# Fitting an antibody to a DUF2283 protein, round by round

How does an antibody grip a surface where opposite charges sit side by side? On our target, a DUF2283 domain-containing protein from Amycolatopsis, arginines and acidic residues mingle with small nonpolar patches and exposed backbone. A binder has to cover those patches while finding partners for the polar groups it takes away from water.

Here is the target: MNYPRVRWDRSANAASIDLGESSGPRRGLPVEDGDGNVVAVLRFSPEGELVEVELLEADVQLPKIFRD

And here are the antibody variable domains we start from: VH: EVQLVQSGAEVKKPGESLKISCKGSGYTFTDHWLGWVRQMPGKGLEWMGIIYPYVSKTRYSPSFQGQVTISADKSISTAYLQWSSLKASDTAMYYCARTDPFLDTLAFWGQGTLVTVSS VL: DIQMTQSPSSLSASVGDRVTITCRASQSIDEYLNWYQQKPGKAPKLLIYAASSLQSGVPSRFSGSGSGTDFTLTISSLQPEDFATYYCQQYDSNPLTFGQGTKVEVK

All the structures and outcomes we discuss come from calculation, and none from experiment. Numbering runs sequentially along each chain, and antibody residues always carry the label heavy or light. Each round makes replacements in the working design, the best one so far.

## Round 1: heavy V55->I / heavy T105->L

We begin with heavy V55, in CDR-H2, which rests against target P30 and V38, and heavy T105, in CDR-H3, which grazes target S11. Both get larger side chains.

The pair comes out far behind in the prediction, and we keep the starting design. The calculation cannot place this antibody reliably, so there are no new contacts to read. Crowding is possible, but we cannot say at which position.

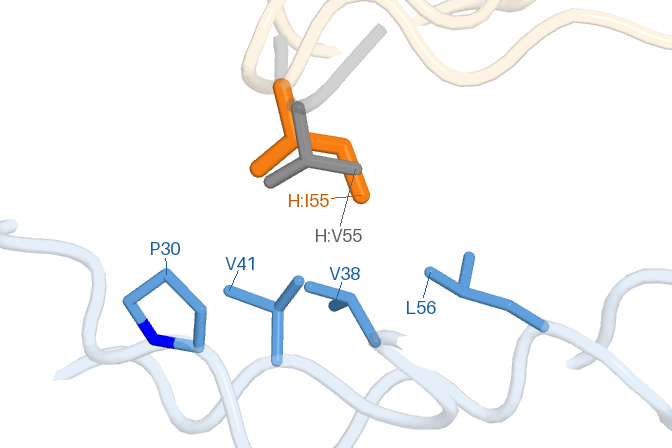
Heavy V55->I beside target P30, V38, V41 and L56, with the old side chain gray, the new one orange and the target's residues blue. Dashes in these pictures mark polar contacts in a single prediction; the text goes by what most predictions agree on, which may be fewer bonds.

## Round 2: heavy D104->E / light Y32->R

Heavy D104, in CDR-H3, lies near the like charge of target D9, and its backbone hydrogen-bonds to target S11. Light Y32, in CDR-L1, leans on target R10 and hydrogen-bonds to it.

The calculation disfavors these replacements, so we drop them. Heavy E104 now presses against target D9 and light R32 against target R10, while light D92 loses its salt bridge to that arginine. Each new side chain meets its own charge, making repulsion a likely cause.

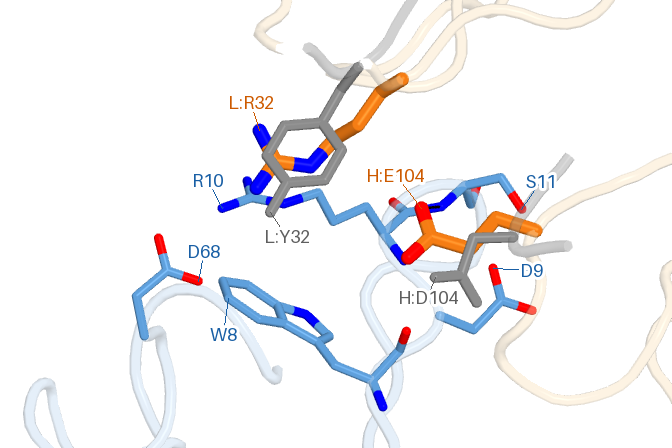
Heavy D104->E / light Y32->R with target W8, D9, R10 and S11.

## Round 3: heavy F102->E

Here an aromatic ring in CDR-H3 gives way to an acid. Heavy F102 has no lasting contact with the target.

The variant is predicted to bind better and becomes the working design. Heavy E102 has no lasting contact either, so the contacts do not explain the gain. Perhaps an acid suits the neighborhood of target R5, or tolerates exposure to water better than the ring.

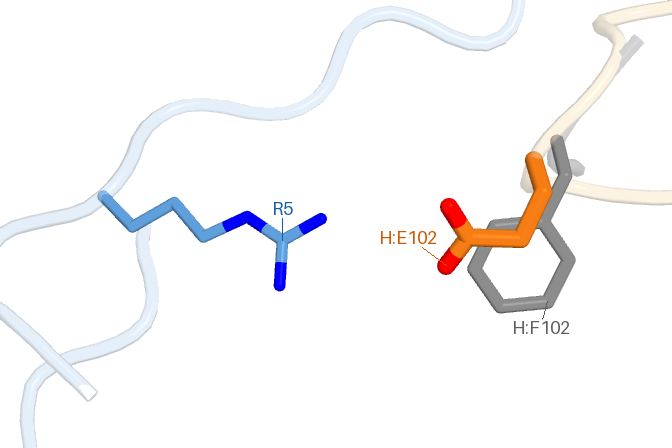
Heavy F102->E with target R5.

## Round 4: heavy Y54->F / heavy T105->A

Each replacement removes a hydroxyl. Heavy Y54, in CDR-H2, covers target G28 and V41 and hydrogen-bonds to that glycine's backbone. Heavy T105 only brushes target S11.

This pair comes out ahead, and we carry both forward. Heavy F54 keeps the packing without the bond, and heavy A105 makes no persistent contact. Nearby, heavy D104 trades its backbone bond for side-chain bonds to target S11 and the backbone of target R10 and S11. That rearrangement may outweigh the losses, which include heavy W33 touching target L56 and heavy T99 bonding to target D9. Neither replacement can take the credit alone.

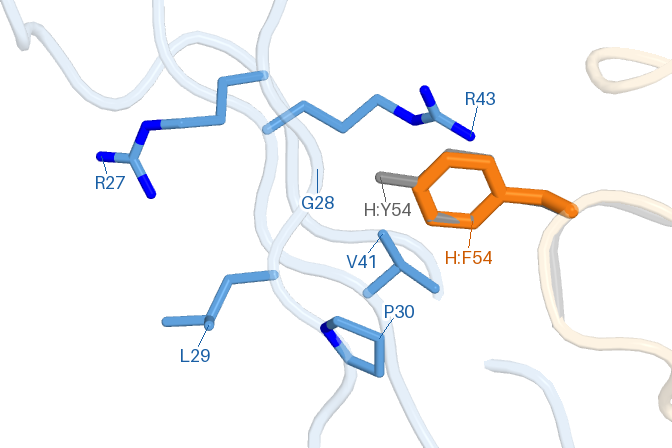
Heavy Y54->F among target G28, P30, V41 and R43.

## Round 5: heavy F54->Y / light Y91->Q / light N94->D

Now the hydroxyl returns to heavy F54, which lies over target G28 and V41. In CDR-L3, light Y91 rests on target S11, and light N94 hydrogen-bonds to that serine's backbone.

The calculation strongly disfavors the trio, and we keep none of it. Heavy Y54 regains its bond and light Q91 bonds to target S11, but light D94 only skims target R10 and S11. Heavy D104 also loses its newly formed bonds. A disturbed hold on this target loop plausibly costs more than the added bonds repay.

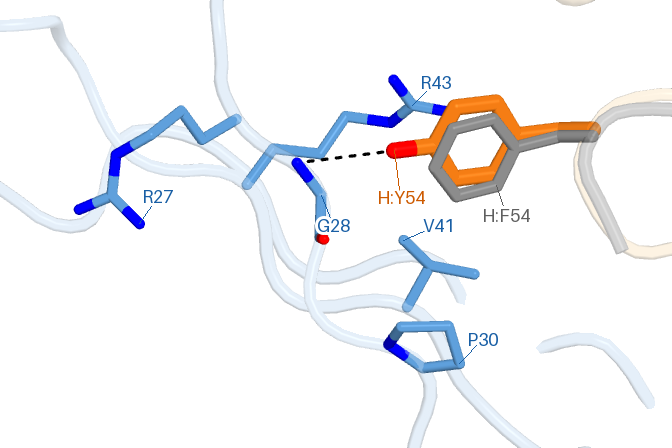
Heavy F54->Y next to target G28, P30, V41 and R43.

## Round 6: heavy P101->K

Heavy P101, in CDR-H3, does not regularly touch the target. We exchange its rigid ring for a flexible, positive side chain.

The prediction is about level, so the proline stays. Heavy K101 approaches the like charges of target R7 and R26. Meanwhile the backbone of heavy T30 bonds to target R43, and heavy D104 is no longer close to the charge of target D9. These effects may simply cancel.

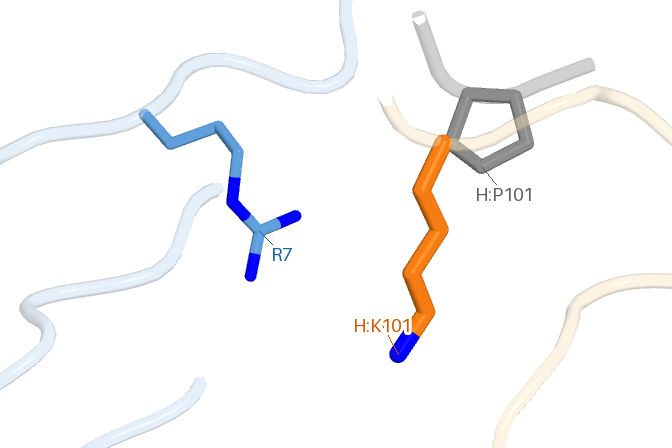
Heavy P101->K alongside target R7.

## Round 7: heavy K57->F / light Y32->F

Heavy K57, in CDR-H2, lies along target L56 and E57, forms a salt bridge with that glutamate and bonds to the backbone of target V38. Light Y32 offers its ring and hydroxyl to target R10.

With phenylalanine at both positions, the antibody is predicted to bind worse, and we set it aside. The rings preserve the packing, but the polar bonds of both old side chains disappear. Packing alone seems a poor substitute, even with contacts gained elsewhere, though we cannot divide the cost between the two.

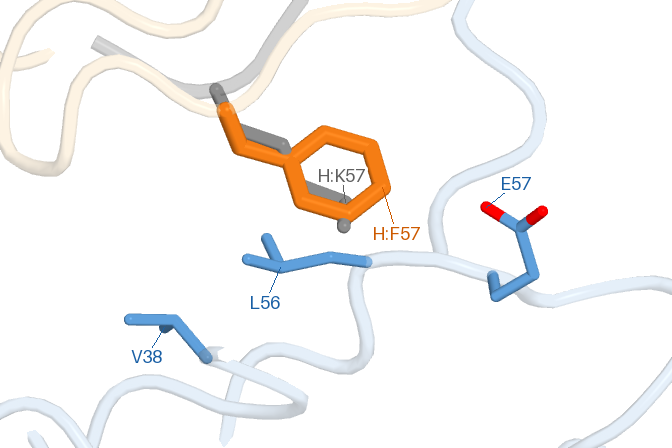
Heavy K57->F facing target V38, L56 and E57.

## Round 8: heavy Y52->F / heavy D104->H

Heavy Y52, in CDR-H2, hydrogen-bonds to target R43 and E54 and sits against target E54 and L56. Heavy D104 lies along target D9, R10 and S11, bonding to the latter two.

This variant falls far behind in the prediction and is discarded. Heavy F52 retains only its contact with target L56. Heavy H104 touches target D9 and bonds to the backbone of target W8 and R10, but lets go of target S11. Two polar networks are disrupted together, and either could account for the drop.

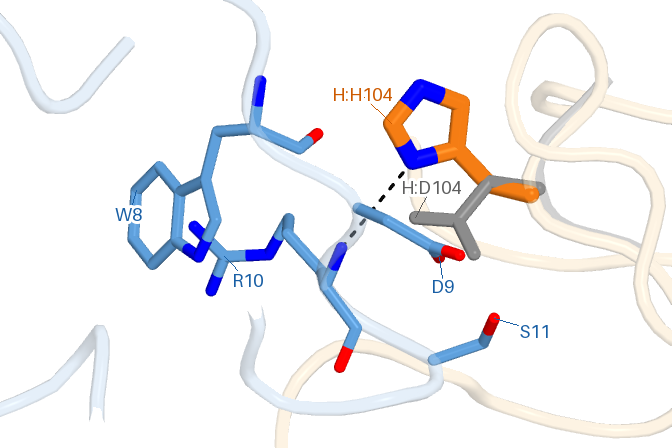
Heavy D104->H by target W8, D9, R10 and S11.

## Round 9: heavy T99->L

In the working design, heavy T99 of CDR-H3 just reaches target S11. Leucine is longer and has no hydroxyl.

The calculation has no clear preference, and we retain threonine. Heavy L99 does settle against target S11 and A12, and heavy P101 now meets target R7. There appears to be room here, but filling it brings no evident advantage.

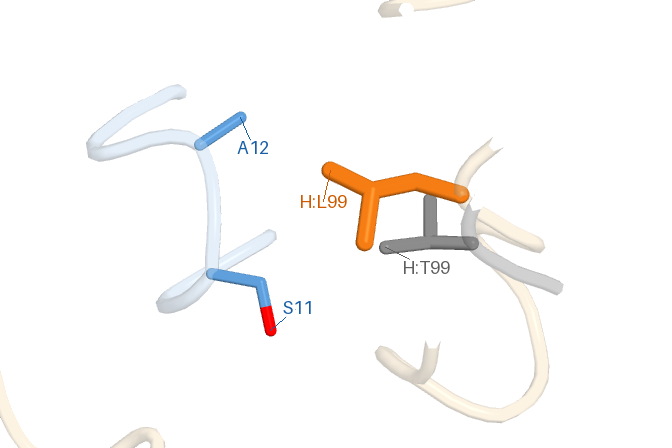
Heavy T99->L near target S11 and A12.

## Round 10: heavy R59->L

Heavy R59, in CDR-H2, hydrogen-bonds to the backbone of target A12 and L56 and lies against target N13. It thus spans two separate target loops.

On its own, this replacement is predicted to make binding much worse, so arginine stays. Heavy L59 touches only target A12, and heavy K57 loses its bond to target V38. A new salt bridge from heavy E102 to target R5 does not compensate. Leucine's side chain cannot donate hydrogen bonds, and we infer that the link between the loops is an important anchor.

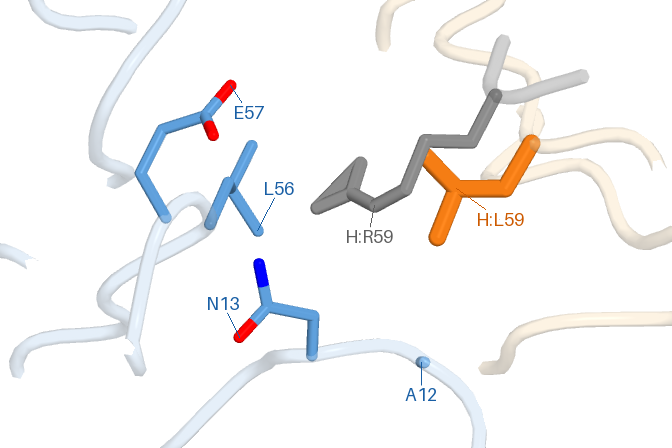
Heavy R59->L with target A12, N13, L56 and E57.

## Round 11: heavy W33->Q / heavy Y52->Q / light Y91->F

Three aromatic residues change together. Heavy W33, in CDR-H1, covers target A12 and A14, heavy Y52 engages target R43, E54 and L56, and light Y91 contacts target S11.

The result is heavily disfavored by the calculation, and the working design stands. No dependable bound arrangement emerges. Losing two large rings may leave the interface poorly filled, but that is only a chemical guess.

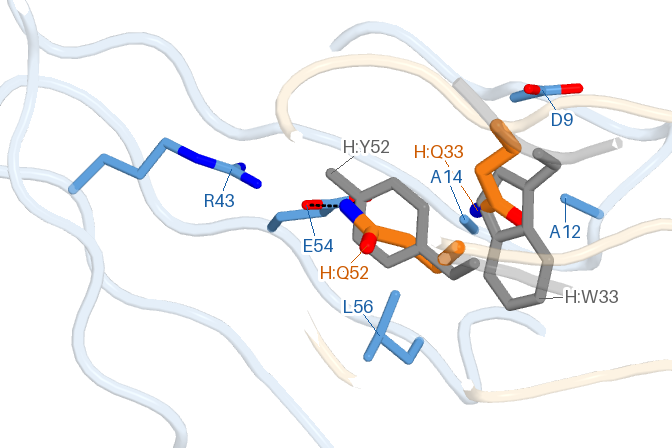
Heavy W33->Q / heavy Y52->Q with target A12, A14, R43, E54 and L56.

## Round 12: heavy Y52->N / light Y91->R / light D92->I

Heavy Y52 again gives up the side chain that bonds to target R43 and E54. In CDR-L3, light Y91 touches target S11, and light D92 pairs with the charge of target R10.

The prediction puts this combination behind, and we leave it. Heavy N52 and light I92 scarcely reach the target. Light R91 gains a salt bridge to target D9 and a bond to target S11, and heavy W33 bonds to target E54. Those additions probably repay only part of what is lost.

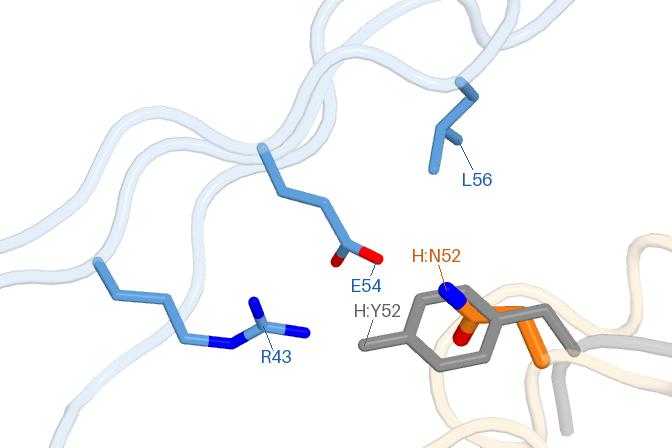
Heavy Y52->N beside target R43, E54 and L56.

## Round 13: heavy P101->K / heavy L103->I / light N94->L

Neither heavy P101 nor heavy L103, both in CDR-H3, keeps in contact with the target. Light N94 hydrogen-bonds to the backbone of target S11.

The calculation favors this set, and all three enter the working design. Light L94 rests against target S11, while heavy I103 still finds no regular partner. Heavy K101 lies on target R7 and bonds to it through its own backbone, despite the nearby positive charges. Heavy E102 gains a salt bridge to target R5, and heavy T30 a backbone bond to target R43.

Remember that the lysine alone makes little difference. The gain therefore seems to need at least one of the other replacements, possibly acting together with it.

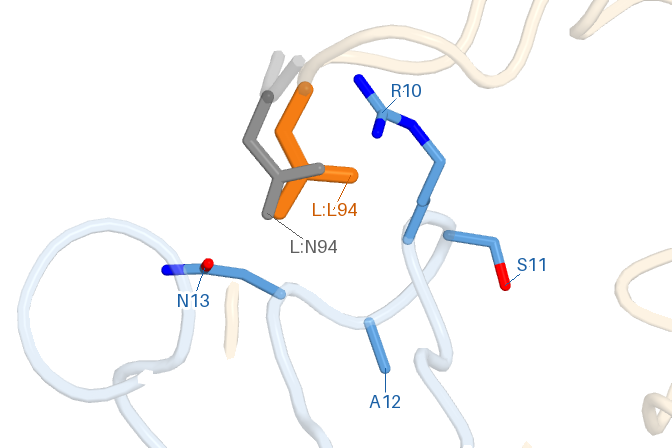
Light N94->L along target R10, S11, A12 and N13.

## Round 14: heavy W33->I / light Y91->E

Heavy W33 spreads across target A12 and A14. Light Y91 now contacts both target R10 and S11.

Predicted binding is far worse, so both rings remain. Heavy I33 reaches target A12 but misses target A14, and heavy R59 loses its bond to target A12. Light E91 keeps the packing and adds a bond to target S11. This points tentatively to the missing tryptophan, although burying an acid could also be costly.

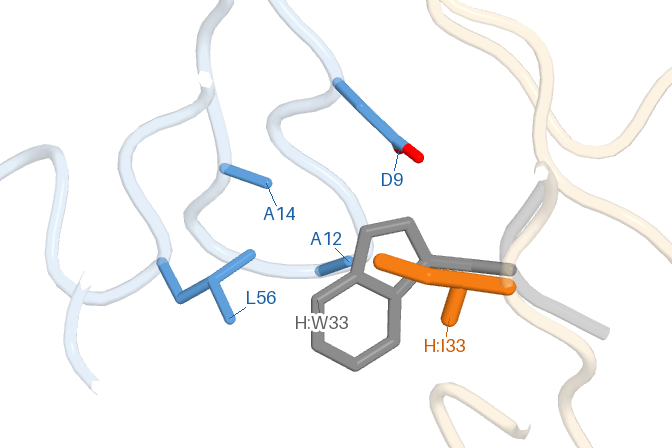
Heavy W33->I among target D9, A12, A14 and L56.

## Round 15: heavy D31->E / light L96->I

Heavy D31, in CDR-H1, forms salt bridges with target R26 and R43. Light L96, in CDR-L3, sits against target S11.

The two designs come out about even in the prediction, and we make no change. Heavy E31 keeps the bridges and adds packing against target R43, light I96 still meets target S11, and heavy V55 slips off target P30. Preserving the chemistry probably explains the similar result.

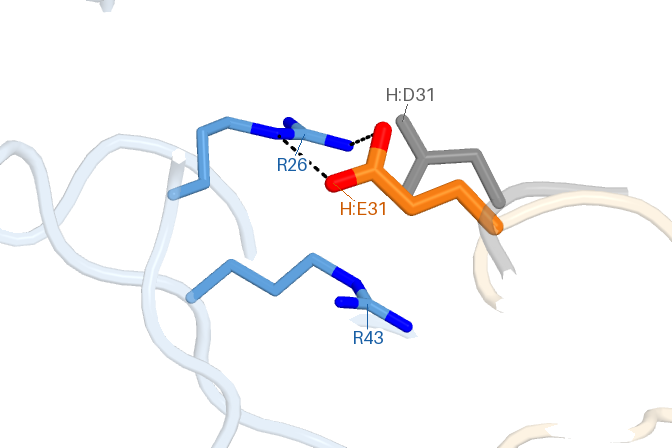
Heavy D31->E with target R26 and R43.

## The resulting design

The best design is the one from round 13, which comes out far ahead of the start in the prediction and has a confidently modelled interface. It carries heavy Y54->F / heavy P101->K / heavy F102->E / heavy L103->I / heavy T105->A / light N94->L.

Here are its sequences: VH: EVQLVQSGAEVKKPGESLKISCKGSGYTFTDHWLGWVRQMPGKGLEWMGIIYPFVSKTRYSPSFQGQVTISADKSISTAYLQWSSLKASDTAMYYCARTDKEIDALAFWGQGTLVTVSS VL: DIQMTQSPSSLSASVGDRVTITCRASQSIDEYLNWYQQKPGKAPKLLIYAASSLQSGVPSRFSGSGSGTDFTLTISSLQPEDFATYYCQQYDSLPLTFGQGTKVEVK

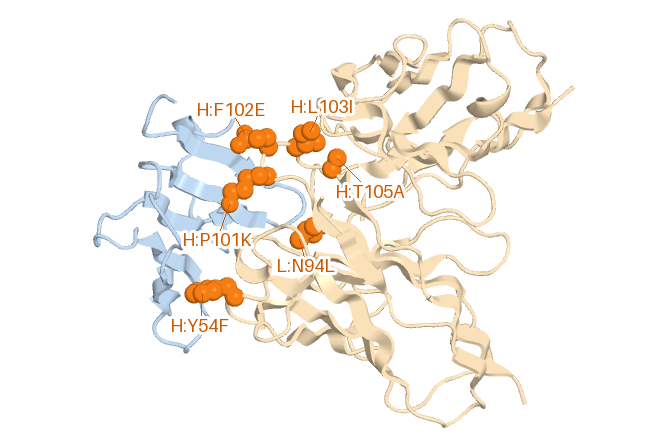
The whole final complex, with the target pale blue, the binder pale orange and the side chains that differ from the start as orange spheres.

## What this target wants from a binder

The predictions favor polar anchors supported by aromatic rings. The clearest anchor is heavy R59, bonding to the backbone of target A12 and L56. Evidence from combined replacements also supports a broad ring at heavy 33 over target A12 and A14, tyrosine at heavy 52 for target R43 and E54, and lysine at heavy 57 opposite target E57.

Around target R10 and S11, the favored arrangement has aspartates at heavy 104 and light 92, with tyrosines at light 32 and light 91. Glutamate at heavy 102 is the only replacement predicted to help by itself. Phenylalanine at heavy 54, alanine at heavy 105 and leucine at light 94 are favored as members of groups.

The calculations argue against trading polar anchors for nonpolar side chains, shrinking the central rings, or pressing like charges onto target D9 and R10. An added contact is no guarantee of progress: the predictions favor adjusting the surroundings while those anchors and rings stay in place.